The target is a RidA family protein.

Target sequence: MEKKKISHPDRDSAFETGAYSDAVFVGGMLFVSGQASVDFKQSKFILGSIEEETEQTLQNIKAIVENAGATMDQVVKCTVHLADIADFDRFNTVYGRYFTNIRPARTTVQSVLAEGIKVEIDCIVYKG

Starting minibinder sequence: GVEVLERLVEEGRSPEFRPLRLNYHFSQALGSMKDVARSIRANGGRVSEDDREEIRKIILVFEKRLSEVEDPEQKSLLRRMIAALKRLLQ

Modelled complex:
Amino acid sequence: MEKKKISHPDRDSAFETGAYSDAVFVGGMLFVSGQASVDFKQSKFILGSIEEETEQTLQNIKAIVENAGATMDQVVKCTVHLADIADFDRFNTVYGRYFTNIRPARTTVQSVLAEGIKVEIDCIVYKG
Amino acid sequence: GVEVLERLVEEGRSPEFRPLRLNYHFSQALGSMKDVARSIRANGGRVSEDDREEIRKIILVFEKRLSEVEDPEQKSLLRRMIAALKRLLQ
């Protein structure tokens, strides 16, 4: 099957570096790399509360998913990395607003994250 | 060579340069510079065509940042990174 690269719509391809894609579409599945609280238009990490960072992170995922022609309802799996597991309930309140139908399978773990960000989320989408 | 690149990556990751790393493209390019250094060492010091392509992209990021920052120490680091990367393309 042929892999297709999908990028965040606000990412400037001229400045795209590194050994990964924002997402890869193959076989009716979209694999979205770990997203974080990034404003791609300003090229900045937006550090804030766990709520603010979760919101920005999920908006970035949503933008990538929609750029692939899919919807958030088609997300089937998320992996969540929290800098501090004590933030779980506050994170979960925001997360729950994005997945209100059949919710994706999920793993949540504590991890060391870059540059002071509080949350990073990857996901898998089944578009068909 | 690659030793200079490695030292510059470590300098860019120091607490002093966190303000540069808060720029997403810089942070991503700094990681890529480390990966390129690792690749060159694994290839006996030779710079592959894939590494050359990545180096050109990294240079573009650092040149854009250089035009945007005002802090002399940040400018100095960016200039040294750009110079080191350009030498690898020769």

All structures and effects described here come from computation, and none has been measured in an experiment.

The first mutant carries V61->F, in helix 4 of the binder, and scores far below the starting design. V61 rests against F15 in a target loop, whereas the mutant yields no reliable model of the complex, so its contacts cannot be read. A plausible inference is that the space beside target F15 takes a compact side chain but not a ring. The starting design remains the current lead.

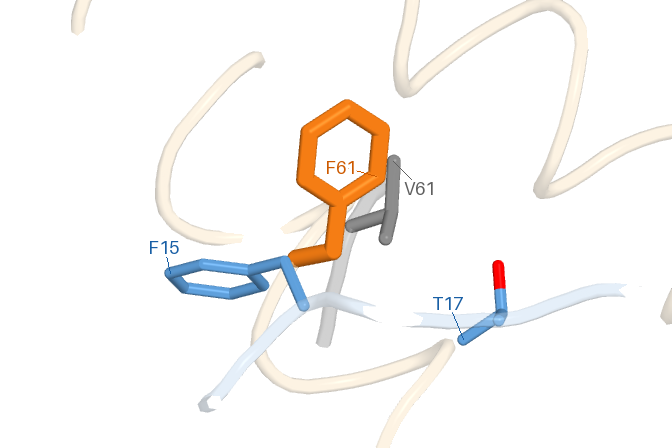
V61->F beside target F15 and T17, with the old side chain in gray, the new one in orange and target residues in blue. These views use one predicted model apiece and draw its polar contacts as dashes; the text follows the consensus of the predictions, so the two can differ.

H25->Q, in binder helix 3, gives a predicted gain. Histidine lies against target F15 and S43, hydrogen bonding to S43 through both side chain and backbone. Glutamine keeps the packing and the backbone bond but gives up the side-chain bond. No new contact explains the gain, although a flexible amide may settle here more easily than a rigid ring. Q25 is carried forward.

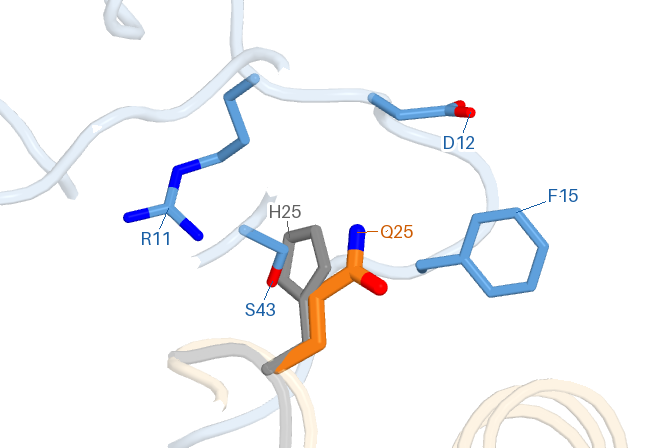
H25->Q with target R11, D12, F15 and S43.

With Q28->E, a turn further along helix 3, predicted binding is improved. Glutamine hydrogen bonds to target R11 and Y20. Glutamate retains the bond to Y20, also packs against that residue, and forms a salt bridge with R11. Since the side chains are nearly the same shape, the likely benefit is a negative charge placed beside the positive arginine. The current lead now carries H25->Q/Q28->E.

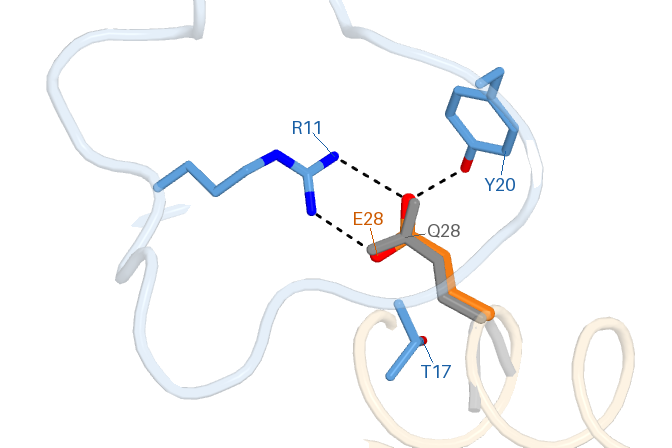
Q28->E with target R11, T17 and Y20.

Shortening that acid by E28->D brings a predicted loss. Aspartate makes the same kinds of contact with target R11 and Y20, but its surroundings shift. Binder E54 loses its hydrogen bond to the backbone of target G18. At target S43, binder Q25 exchanges a backbone bond for a side-chain bond, and binder N23 gains packing. The binder may have to move to bring the shorter acid within reach. E28 stays.

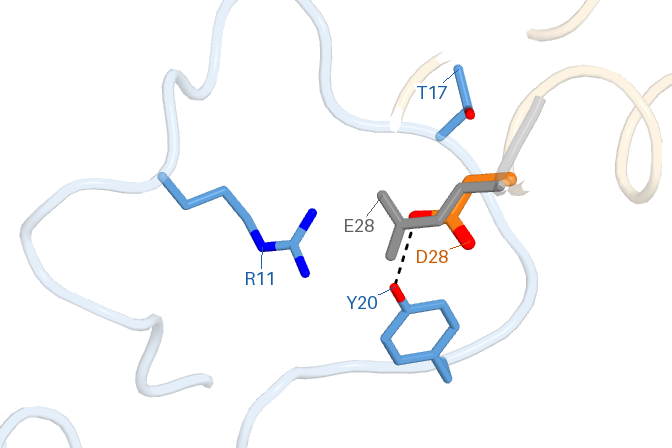
E28->D with target R11, T17 and Y20.

L60->K, in helix 4, leaves predicted binding essentially unchanged. Leucine only grazes target A14 and F15, while lysine hydrogen bonds to the A14 backbone and lies along F15. Meanwhile, binder E28 stops packing against target Y20. The new contacts may merely repay the cost of immobilizing a long, charged side chain, and the substitution is not kept.

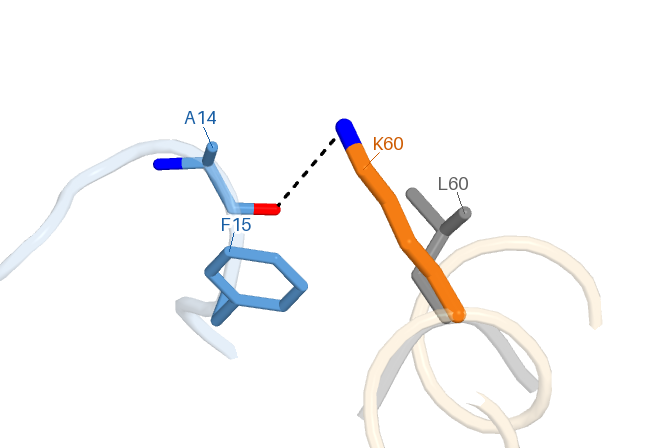
L60->K with target A14 and F15.

The mutant with L22->F, in helix 2, scores below the current lead. Both residues form a hydrogen bond with target F45, backbone to backbone. Phenylalanine adds packing against target L47, while the packing of binder E28 on target Y20 disappears. An extra hydrophobic contact is thus no guarantee of a predicted gain, and L22 is retained.

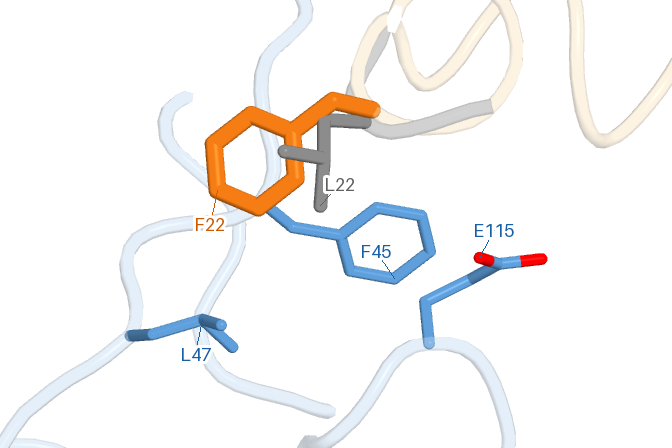
L22->F with target F45, L47 and E115.

Predicted binding is reduced by E28->I. Isoleucine still packs against target Y20, but a hydrocarbon side chain can neither hydrogen bond to it nor form a salt bridge with target R11. Binder Y24 picks up a hydrogen bond to R11, apparently too little to replace the acid's polar contacts. The current lead keeps glutamate.

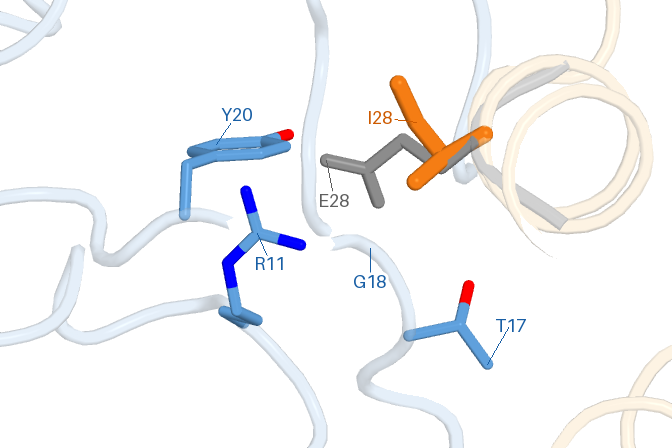
E28->I with target R11, T17, G18 and Y20.

At the same site, E28->F produces a large predicted loss. The ring preserves packing against target Y20 but forfeits the hydrogen bond and the salt bridge. Elsewhere, binder S32 gains a hydrogen bond to the backbone of target G18, and binder Q25 bonds to target S43 by side chain instead of backbone. Bulk probably compounds the missing charge, and the mutant is dropped.

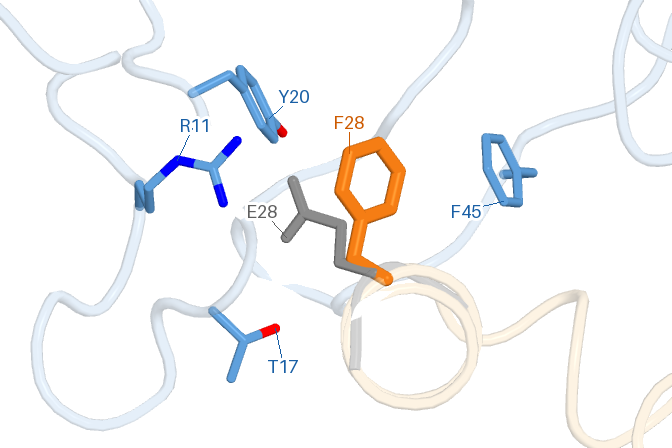
E28->F with target R11, T17, Y20 and F45.

L22->W results in a predicted loss. Tryptophan maintains the backbone bond to target F45 and adds no contact. Binder R18 loses its hydrogen bond to the backbone of target E115, and binder E28 no longer packs against target Y20. Together with the phenylalanine result, this suggests that large rings at position 22 disturb how the binder sits. Leucine stays.

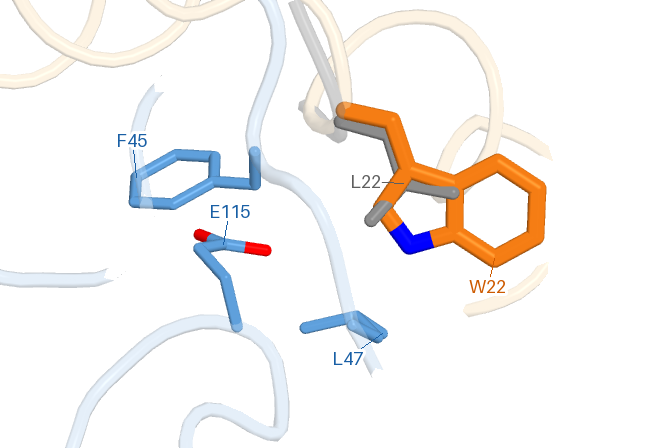
L22->W with target F45, L47 and E115.

With V61->H, predicted binding is greatly reduced. Histidine, like valine, contacts target F15. However, binder Q25 loses its packing against F15 and its backbone bond to target S43, and the backbone of binder A29 lets go of target T17. New packing of binder N23 and Y24 against target S43 and R11, respectively, does not compensate. Both rings tried here fare badly, which points to crowding, and V61 is kept.

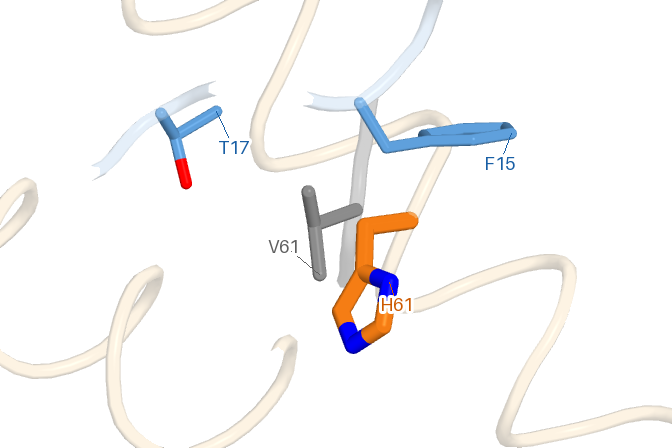
V61->H with target F15 and T17.

R18->H, in helix 2, scores about level with the current lead. Histidine reproduces arginine's hydrogen bond to the backbone of target E115 and also packs against that residue, while binder E28 loses its packing on target Y20. A bond to backbone needs no charge, which may be why either side chain serves. R18 remains.

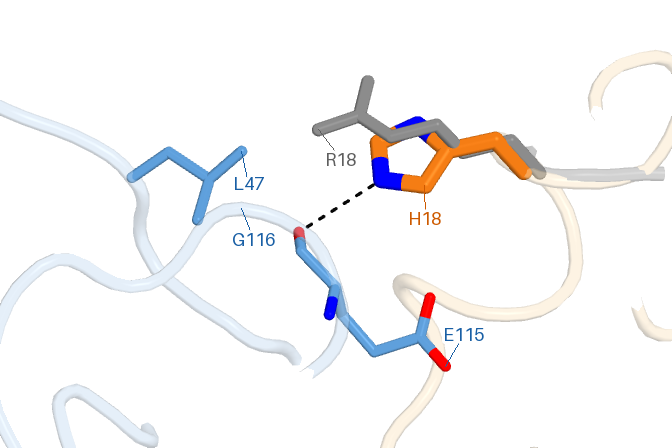
R18->H with target L47, E115 and G116.

Y24->H, at the start of helix 3, scores above the current lead. Both rings nestle against target V38, F40, S43 and F45, and both residues bond to S43 backbone to backbone. Binder E28 loses its packing against target Y20, so the contacts do not account for the gain. Tyrosine's initial hydrogen bonds to target R11 and Y20 are already absent before this substitution, and a smaller ring may simply fit more comfortably. The current lead becomes Y24->H/H25->Q/Q28->E.

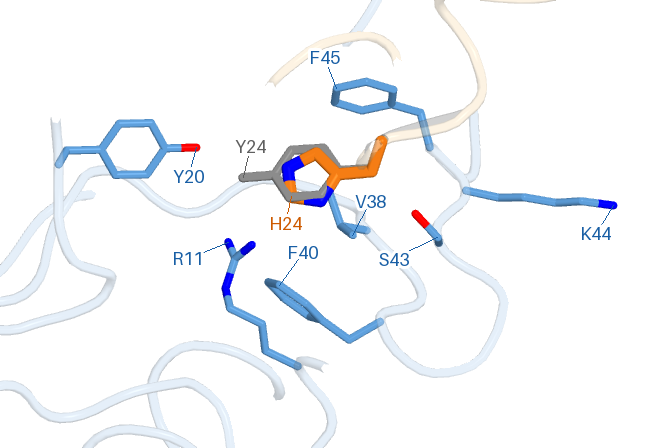
Y24->H with target R11, Y20, V38, F40, S43, K44 and F45.

Predicted binding is unchanged by I58->V in helix 4. Either residue only brushes target T17, so trimming a carbon probably matters little at this edge of the interface. A hydrogen bond appears between binder S32 and the backbone of target G18 without evident benefit. The substitution is set aside.

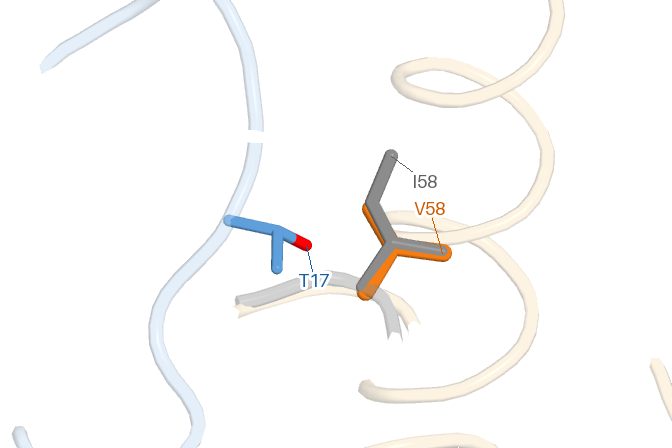
I58->V with target T17.

E54->W, also in helix 4, gives neither a predicted gain nor a loss. Glutamate hydrogen bonds to the backbone of target G18, whereas tryptophan bonds to the backbone of target T17 and leans on target A19. Binder S32 gains packing and a hydrogen bond at T17, and binder E28 again packs against target Y20. This target loop seems to accept either arrangement about equally, and E54 stays.

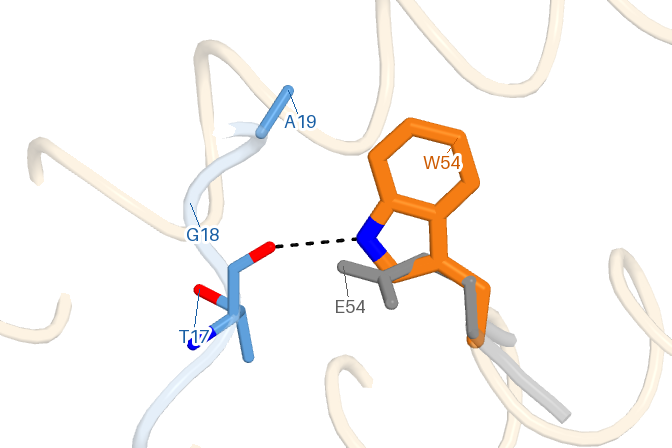
E54->W with target T17, G18 and A19.

The D35->I mutant, altered in helix 3, scores on a par with the current lead. Aspartate and isoleucine both make only glancing contact with target A19. The position is presumably too peripheral for a hydrophobic side chain to bury much surface, and D35 is retained.

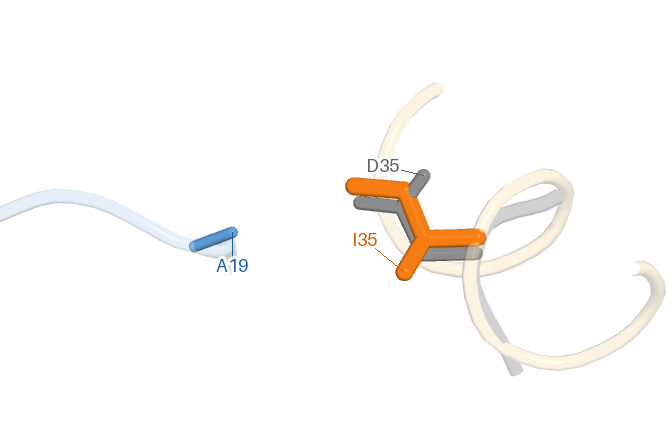
D35->I with target A19.

E28->Q restores the starting residue, and predicted binding is reduced. Glutamine hydrogen bonds to target R11 and Y20, but the salt bridge to R11 is gone. This mirrors the earlier forward substitution and suggests that the charge still matters with binder H24 in place. E28 is kept.

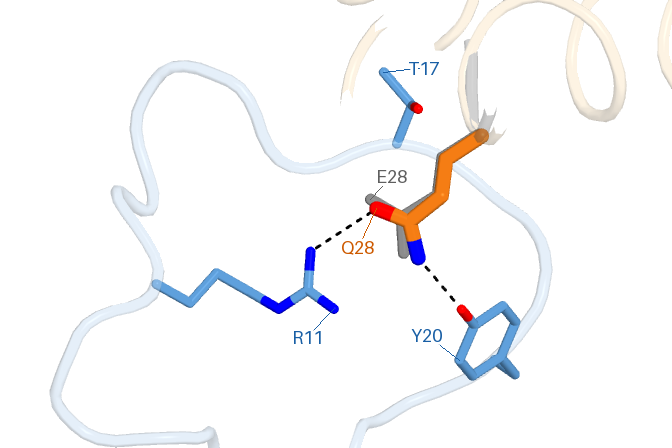
E28->Q with target R11, T17 and Y20.

The best design overall is Y24->H/H25->Q/Q28->E. It scores far above the starting design, and its interface is predicted with confidence.

Final sequence: GVEVLERLVEEGRSPEFRPLRLNHQFSEALGSMKDVARSIRANGGRVSEDDREEIRKIILVFEKRLSEVEDPEQKSLLRRMIAALKRLLQ

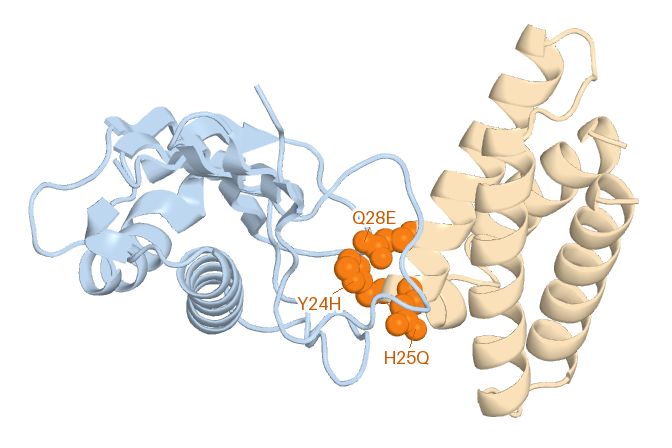
The final complex, with the target in pale blue, the binder in pale orange and the side chains changed by Y24->H/H25->Q/Q28->E as orange spheres.

The predictions favor a binder that meets this target's loops with closely fitted side chains. Binder position 28 does best with glutamate, which appears to combine the charge and reach suited to target R11 and Y20. Histidine is preferred to tyrosine at position 24, against target V38, F40, S43 and F45, and glutamine to histidine at position 25, beside target F15 and S43. Position 61 favors compact valine, which joins binder L60 and K64 around target F15.

Backbone hydrogen bonds from binder positions 22, 24, 25 and 29 to target F45, S43 and T17 support this arrangement, as does a salt bridge from binder R21 to target E115, whose contribution is untested. The substitutions tried at binder positions 18, 35, 54, 58 and 60 are tolerated without predicted gain, even where they add contacts. The predictions argue against rings at position 61, large aromatics in place of leucine at position 22, and a shorter acid, a neutral amide or a hydrophobic side chain at position 28.